Designing a minibinder against a GCN5 family N-acetyltransferase

The target is a GCN5 family N-acetyltransferase from Gammaproteobacteria.

Target sequence: MYTVTDIAPTDAEFTALIAALDAWQETLYPAESNHLLDLSQLPPQTVIALVIRSAQGEAVGCGAIVLSEEGFGEMKRVYIDPQHRGQQLGEKLLAALEAKARQRDCHTLRLETGIHQHAAITLYTRNGYQTRCAFAPYQPDPLSVFMEKPLFADLRSAAL

Starting binder sequence: GEEERRRRAIARLRLNVAAIRVVIVRLYEARRGTPKGESYRRAIEELDRLAALIGVISPEEVRRRLREFLLRALELMGEDGVLFTR

Computed backbone of the complex, before any changes:
């Protein structure tokens, strides 16, 4: 049984997973296309960080949200150890992140990922994320895919 | 200076190769005895040959070859490959 829990962005298990992700990221994409943010240096109240643990307690995946003004959140540092793929952990992590975002009154989750991350793009697409243009502070980048998902029903645009 | 930046680039390449190698070795072990496992074995050998060039040729050229290697590795892995978002 896999569990998803809160974790401090400074926690050694979280930073080890980030280091594994960064090794791939820094190698696949040029430096100007990398948007590697140090979550531990952000105001703690703006960061939601989650870890997935195996039944044996091993940290095998992670994800974070950086909350911004006006009810937006950006998913960052989503990573699942390849050895533990095939257990629907991406879906489990995404559901937990979205629940945390809703609890913080985040109405829209956004993300940026590399064009070569086909598994991630497939996961987000089948879970209701749609491609969009770059959002601040990003510039358009041919190596980047930008996506977003509204987390609440769009009652503002519908007649009551 | 330039020499210090080059040494940092070399050190970073070594760290990144080590982290990538751990992942591919785990995939190899999970698929031992299969055609995909043999492909991972060959990938590990190719990665080790690239790692031997760190400090021998320019860091930019190593990074370029390593990127091409990783693109092939991601294709080999398929849908169950590395899942990440920046």
């Amino acid at each position: 049984m896999y569990t998803v829990t809160d974790i401090a962005p400074t926690d050694a298990e979280f930073t080890a997973l980030i280091a594994a992700l960064d090794a791939w990221q820094e190698t696949l994409y040029p430096a100007e296309s990398n948007h590697l943010l140090d979550l531990s240096q952000l105001p703690p109240q703006t960061v939601i960080a989650l870890v997935i643990r195996s039944a044996q307690g091993e940290a095998v995946g992670c994800g974070a949200i950086v909350l911004s003004e006006e009810g937006f959140g950006e998913m960052k540092r989503v990573y699942i150890d390849p050895q533990h793929r095939g257990q629907q952990l991406g879906e489990k992590l995404l559901a937990a992140l979205e629940a945390k975002a809703r609890q913080r009154d985040c109405h829209t989750l956004r993300l940026e990922t590399g064009i070569h991350q086909h598994a991630a793009i497939t996961l987000y697409t089948r879970n209701g994320y749609q491609t969009r243009c770059a959002f601040a502070p990003y510039q358009p980048d041919p190596l980047s895919v930008f996506m977003e998902k509204p987390l609440f029903a769009d009652l503002r645009s519908a007649a009551l | 200076g330039e020499e210090e930046r080059r040494r940092r680039a070399i050190a970073r390449l070594r760290l990144n190769v080590a982290a990538i190698r751990v992942v591919i070795v785990r995939l190899y072990e999970a698929r031992r005895g299969t055609p995909k496992g043999e492909s991972y074995r060959r990938a590990i050998e190719e990665l080790d040959r690239l790692a031997a060039l760190i400090g021998v040729i320019s860091p930019e050229e190593v990074r370029r070859r390593l990127r091409e290697f990783l693109l092939r590795a991601l294709e080999l892995m398929g849908e169950d490959g590395v899942l990440f978002t920046r």

All structures here are predictions, and every binding outcome is computed from their interfaces rather than measured.

1. The first variant is Leu74→Met + Met77→Gln, both in the binder's third helix. Leu74 rests against target Trp24 and Leu28, and Met77 against Trp24. The pair is predicted to bind about as well as the starting design, which remains the template for further edits. Met74 keeps leucine's contacts and reaches target His116 and Gln117, while Gln77 only grazes Trp24. A gain may offset a loss, or neither edit may matter much.

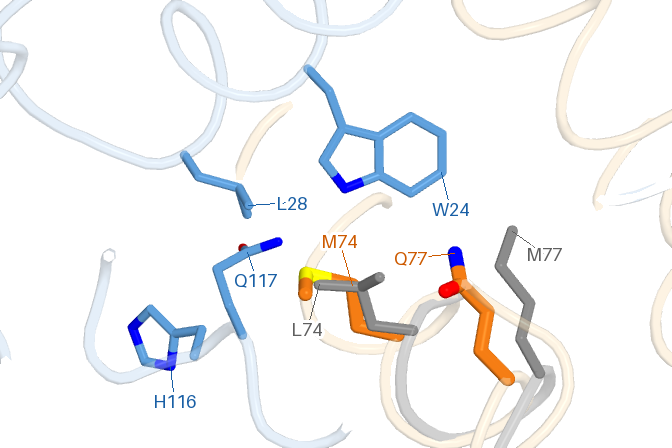
Leu74→Met + Met77→Gln beside target Trp24, Leu28, His116 and Gln117, with old side chains gray, new ones orange and target residues blue. Throughout, dashed lines are the polar contacts of just the one model drawn; the text goes by what most predictions agree on, which may be fewer bonds.

2. Leu74→Gln, made alone, puts a polar amide where leucine touches target Trp24 and Leu28. This variant is predicted to bind better and becomes the template. Gln74 still lies against Trp24, and it forms hydrogen bonds with that residue, Gln117 and the backbone of His116. The likely lesson is that a site that looks hydrophobic can hold polar partners that leucine leaves unused.

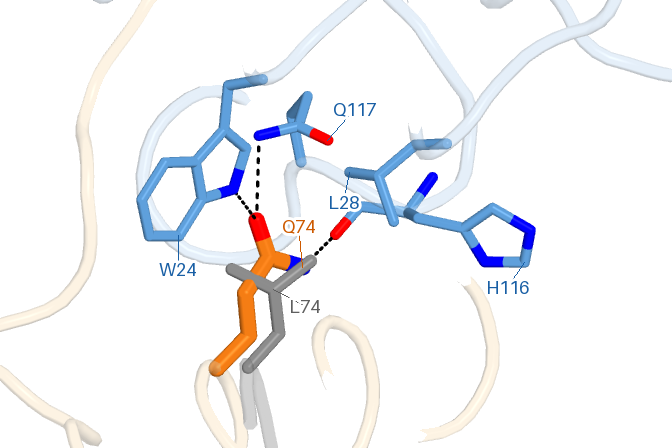
Leu74→Gln with target Trp24, Leu28, His116 and Gln117.

3. Gln74→Thr + Glu79→Arg changes that hydrogen-bonding glutamine and a residue in the binder's C-terminal tail whose backbone bonds to target Arg85. Predicted binding is worse, and the template stands. Thr74 makes only glancing contact with target Trp24, Leu28 and His116, and Arg79 hardly meets Arg85. Threonine is probably too short to replace glutamine, and the new arginine may be repelled by the target's, but the two effects cannot be separated.

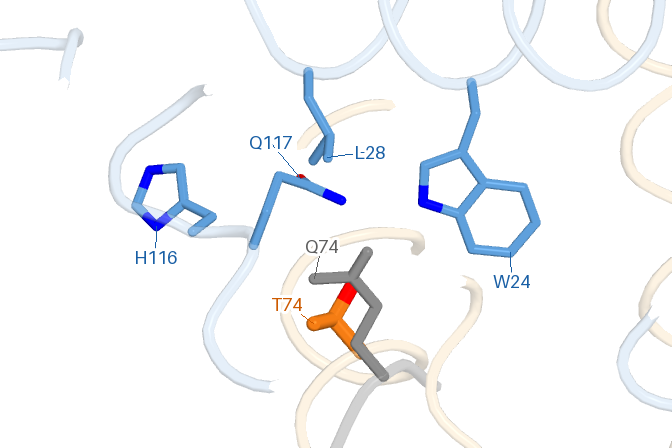
Gln74→Thr with target Trp24, Leu28, His116 and Gln117.

4. Arg67→Ile alters a third-helix residue that leans on target Leu28 and donates a hydrogen bond to its backbone. The variant is predicted to bind worse and is dropped. Ile67 keeps the contact but cannot make the bond, and farther away binder Leu83 loses its backbone pairing with target Ile80. Arginine's long, polar-tipped side chain may suit this spot better than a purely hydrophobic one, though the changes in the tail cloud the explanation.

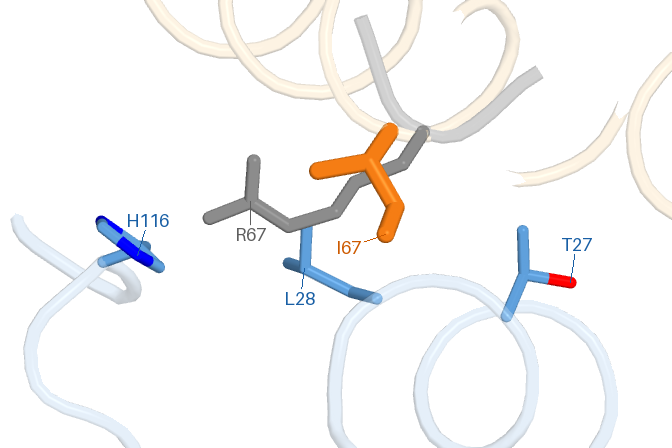
Arg67→Ile with target Thr27, Leu28 and His116.

5. Leu66→Met changes the neighboring binder residue, which touches target Thr27. The result is predicted to bind better, so Met66 joins Gln74 in the template. Methionine touches the same threonine, while binder Glu79 and Gly81 lose their backbone bonds to target Arg85. An unbranched, flexible side chain may settle more comfortably against Thr27, but the contacts do not explain the gain.

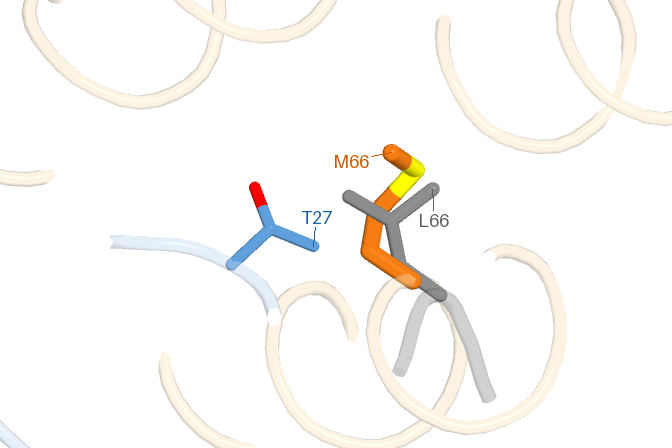
Leu66→Met with target Thr27.

6. Phe84→Met lies in the binder's tail, where phenylalanine sits among target Leu21, Trp24, Gln25, Tyr79 and Gln117 and bonds through its backbone to Thr113. This variant is predicted to bind better and is carried forward. Met84 keeps the same neighbors without the Thr113 bond. Binder Gly81 regains its bond to target Arg85, although Gln74 loses its bond to Gln117. The pocket seems not to need an aromatic ring, and a pliable side chain may let the tail fit better.

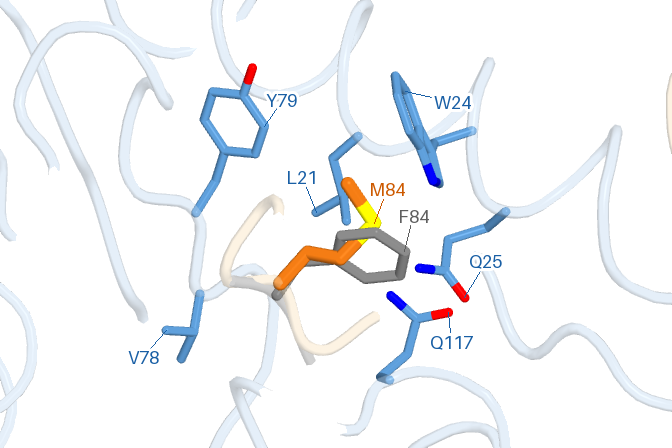
Phe84→Met with target Leu21, Trp24, Gln25, Val78, Tyr79 and Gln117.

7. Val23→Leu adds one carbon to a residue in the binder's first helix that nestles against target Trp24 and Pro82. The variant is predicted to bind far worse and is discarded. Leu23 touches the same residues, but hydrogen bonds vanish elsewhere, from binder Arg67 to the target's Leu28 backbone and from binder Arg86 to target Gln25. Valine probably fills the available room already, so a longer side chain may nudge the whole binder out of place.

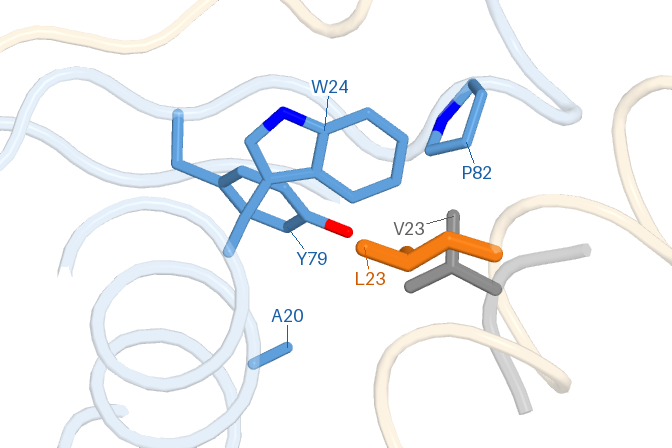
Val23→Leu with target Ala20, Trp24, Tyr79 and Pro82.

8. Ile20→Met + Thr85→Tyr edits both the first helix and the tail. Binder Ile20 covers target Ala23, Trp24 and Thr27. Thr85 pairs its backbone with target Arg77 and Val78, touches Val78, Thr113 and Tyr124, and hydrogen-bonds to that tyrosine. Predicted binding is far worse, and neither edit is kept. The complex has no reliable modelled arrangement, so new contacts cannot be read. A tyrosine ring could crowd threonine's site, but either edit might be responsible.

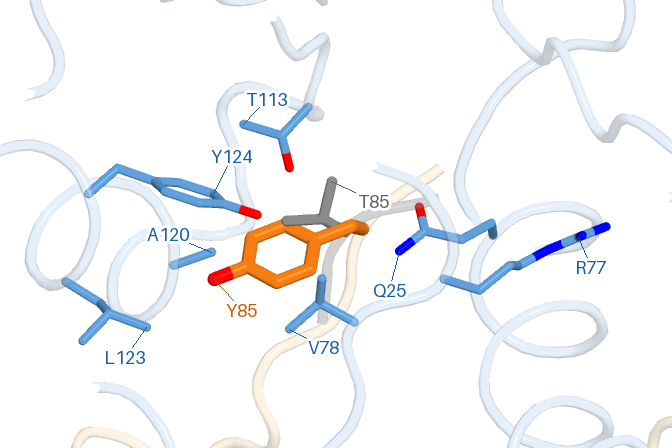
Thr85→Tyr with target Gln25, Arg77, Val78, Thr113, Ala120, Leu123 and Tyr124.

9. Leu70→Val shortens a third-helix residue that lies across target Trp24, Thr27 and Leu28. This variant is predicted to bind worse, leaving the template unchanged. Val70 retains those partners, so the contacts alone say little. Valine presumably fills the space less completely, and its branching close to the backbone makes it less favorable in a helix.

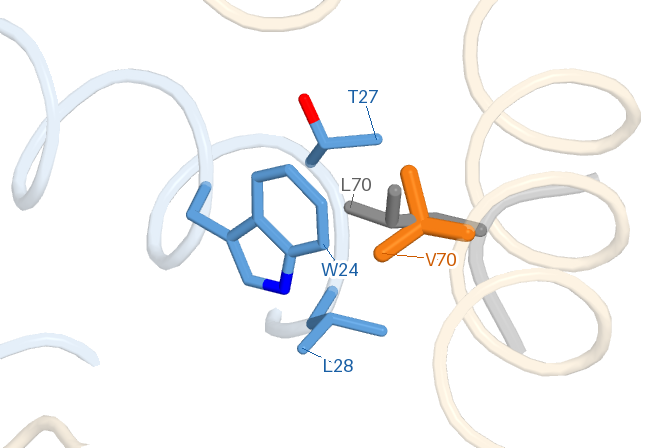
Leu70→Val with target Trp24, Thr27 and Leu28.

10. Gly1→Ser + Gln74→Leu combines an edit at the binder's N-terminus, which has no lasting target contact, with a return to the original leucine. In this template Gln74 hydrogen-bonds to target Trp24 and the His116 backbone. The pair is predicted to bind far worse and is set aside. Ser1 likewise makes no stable contact, and Leu74 meets Trp24 and Leu28 without hydrogen bonds. Although this variant does not isolate it, losing glutamine is the likelier cause, in agreement with variant 2.

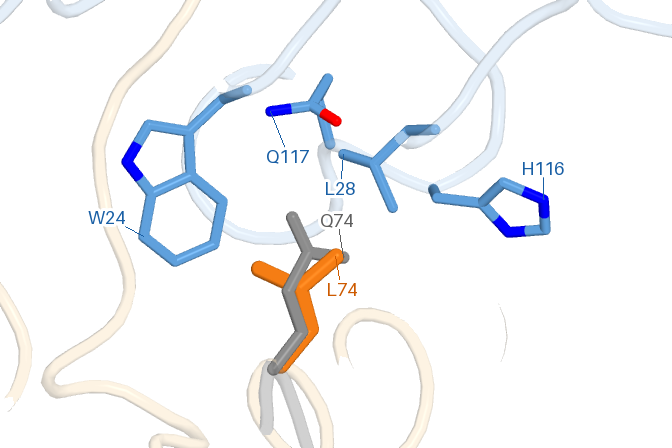
Gln74→Leu with target Trp24, Leu28, His116 and Gln117.

11. Arg86→Tyr replaces the binder's last residue. The arginine forms a salt bridge with target Glu112, hydrogen-bonds to Gln25, Asn34 and the Ser33 backbone, bonds through its own backbone to Lys76, and touches Tyr29 and Leu36. The variant is predicted to bind worse and is not kept. Tyr86 only brushes the site, and nearby binder residues 82 to 84 also lose contacts. A rigid, neutral ring apparently cannot replace a charged group that offers hydrogen bonds in several directions.

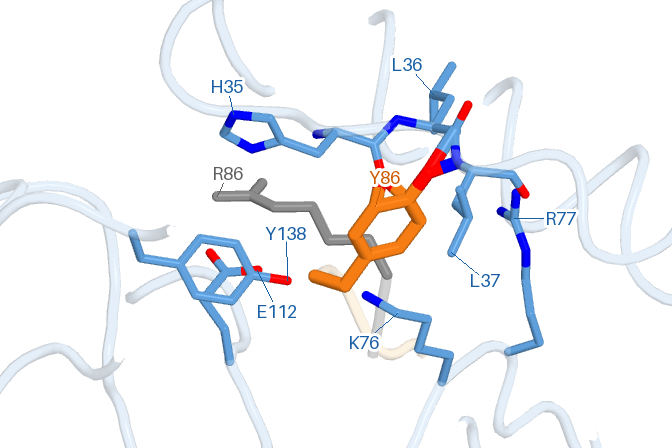
Arg86→Tyr, with the old binder overlaid on the new pose, beside target His35, Leu36, Leu37, Lys76, Arg77, Glu112 and Tyr138.

12. In Arg26→Lys + Arg63→Asp, the first-helix Arg26 forms salt bridges with target Glu58 and Asp81 and a hydrogen bond with Gln83, while the third-helix Arg63 only skims target Glu26. Predicted binding is essentially unchanged, so the template stays. Lys26 keeps the Asp81 bridge and still touches Gln83, and Asp63 has no persistent partner. A positive charge near Asp81 may be enough at position 26, and position 63 appears tolerant.

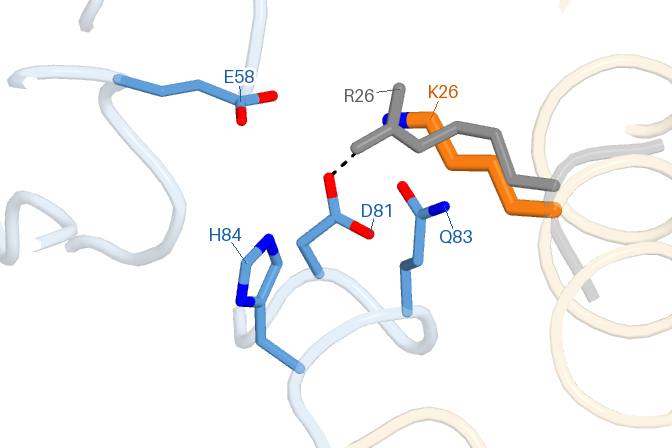
Arg26→Lys with target Glu58, Asp81, Gln83 and His84.

13. Gln74→Glu keeps the shape of the side chain that bonds to target Trp24 and the His116 backbone, but exchanges its amide for a carboxylate. The variant is predicted to bind worse, and glutamine stays. Glu74 bonds to Trp24 but not to His116. Glutamine can both donate and accept hydrogen bonds, whereas charged glutamate only accepts, so the site probably rewards a donor as well. Partly burying a charge may add to the cost.

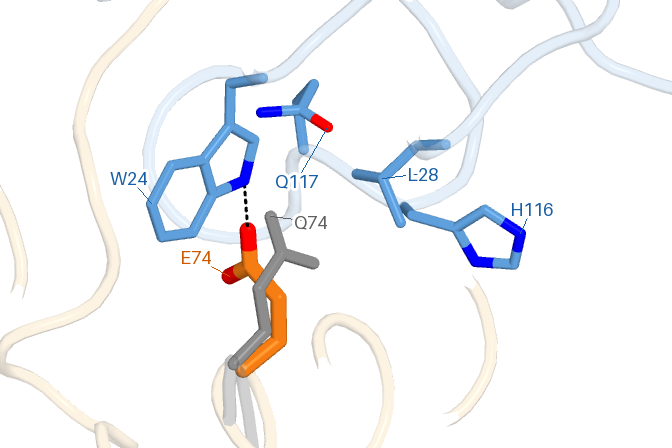
Gln74→Glu with target Trp24, Leu28, His116 and Gln117.

14. Ile20→Met now appears alone, at the first-helix position touching target Ala23, Trp24 and Thr27. It is predicted to bind far worse and is discarded. Met20 keeps Trp24 and Thr27 but loses Ala23, and binder Met66 loses its contact with Thr27. Isoleucine's compact, branched shape seems to matter beyond its hydrophobicity. This edit is enough to account for a large drop like that in variant 8, which leaves the effect of Thr85→Tyr unknown.

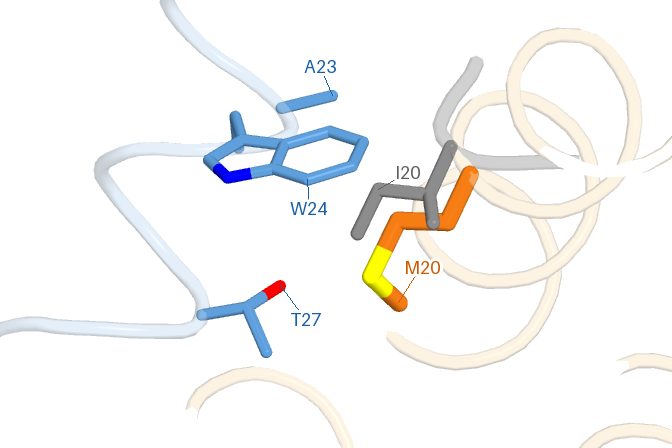
Ile20→Met with target Ala23, Trp24 and Thr27.

15. Leu71→Ala trims a third-helix side chain that spans target Leu28 and His116. Predicted binding is far worse, so leucine is retained. Ala71 no longer holds a contact with the target, and binder Gln74 loses its hydrogen bonds to Trp24 and the His116 backbone. Leu71 therefore seems both to bury hydrophobic surface and to support the geometry that the glutamine needs.

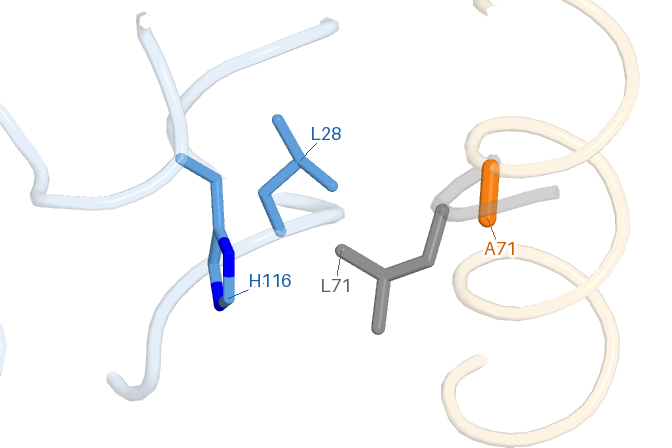
Leu71→Ala with target Leu28 and His116.

16. Ala73→Val + Leu83→Ile changes a third-helix residue with no regular target contact and a tail residue that pairs its backbone with target Ile80 and touches Ile80, Arg85 and Leu123. The variant is predicted to bind better and becomes the template. Val73 just reaches target Trp24, while Ile83 keeps leucine's interactions and adds Ala119 and Ala120. Binder Met84 recovers the backbone bond to target Thr113 but loses Gln25 and Gln117. Isoleucine may suit the pocket and the extended backbone better, though neither edit can be credited alone.

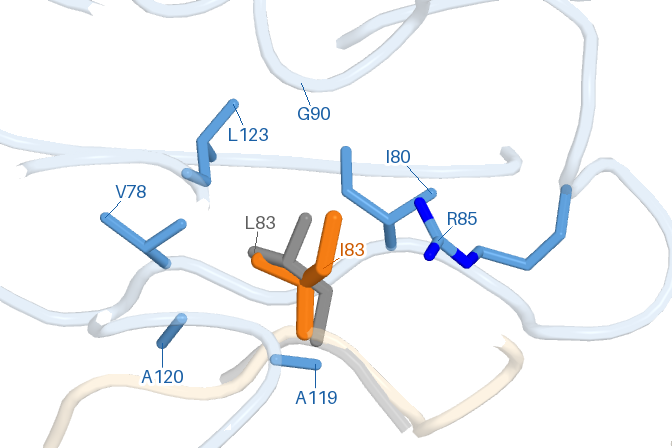
Leu83→Ile with target Val78, Ile80, Arg85, Gly90, Ala119, Ala120 and Leu123.

17. Arg67→Leu revisits a binder residue that in this template touches target Leu28 without a hydrogen bond. The variant is predicted to bind worse and is dropped. Leu67 keeps the same contact, so the contacts do not explain the loss. Since isoleucine also fared worse, arginine's length or charge may matter beyond any single bond.

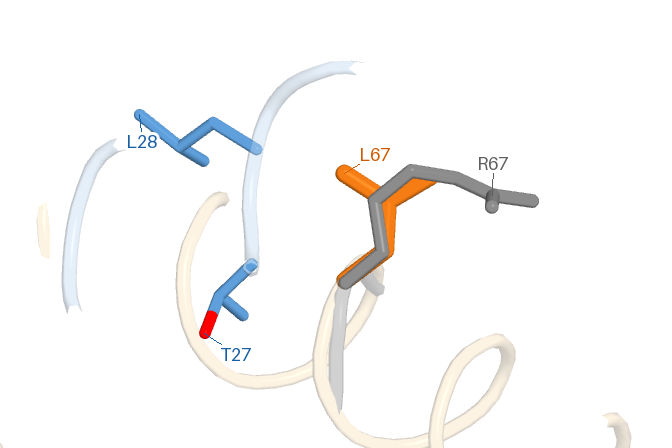
Arg67→Leu with target Thr27 and Leu28.

The best design overall is variant 16, which is predicted to bind far better than the start and has a confidently modelled interface. It carries Leu66→Met + Ala73→Val + Leu74→Gln + Leu83→Ile + Phe84→Met.

Final binder sequence: GEEERRRRAIARLRLNVAAIRVVIVRLYEARRGTPKGESYRRAIEELDRLAALIGVISPEEVRRRMREFLLRVQELMGEDGVIMTR

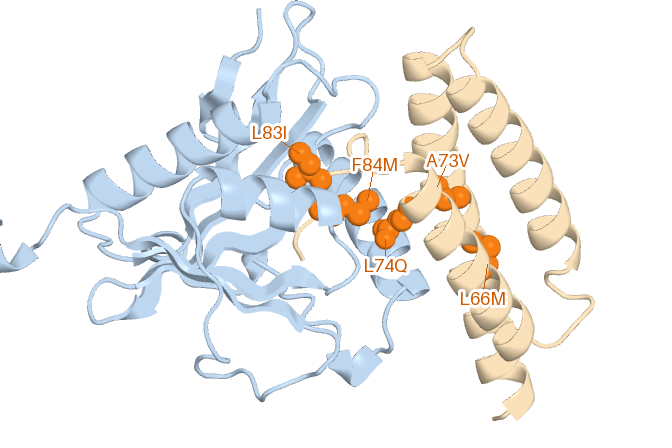
The final complex, with the target pale blue, the binder pale orange and the side chains that differ from the start shown as orange spheres.

The predictions favor a binder that covers target Trp24, Thr27 and Leu28 with closely fitted hydrophobic side chains from two helices: isoleucine at binder position 20, valine at 23, methionine at 66 and leucine at 70 and 71. Beside this patch they favor glutamine at 74, a neutral donor and acceptor that reaches target Trp24 and the His116 backbone. They also prefer arginine at 67, and accept arginine or lysine at 26, facing target Asp81.

In the tail, the favored design pairs its backbone with target Arg77, Val78 and Ile80. It places a branched hydrophobic residue at binder position 83, a flexible methionine at 84, threonine at 85 bonded to target Tyr124, and arginine at 86 bridging to target Glu112.

The edits to avoid, by these predictions, are longer side chains at binder positions 20 and 23, smaller ones at 70 and 71, isoleucine or leucine at 67, leucine, glutamate and probably threonine at 74, and tyrosine in place of the terminal arginine.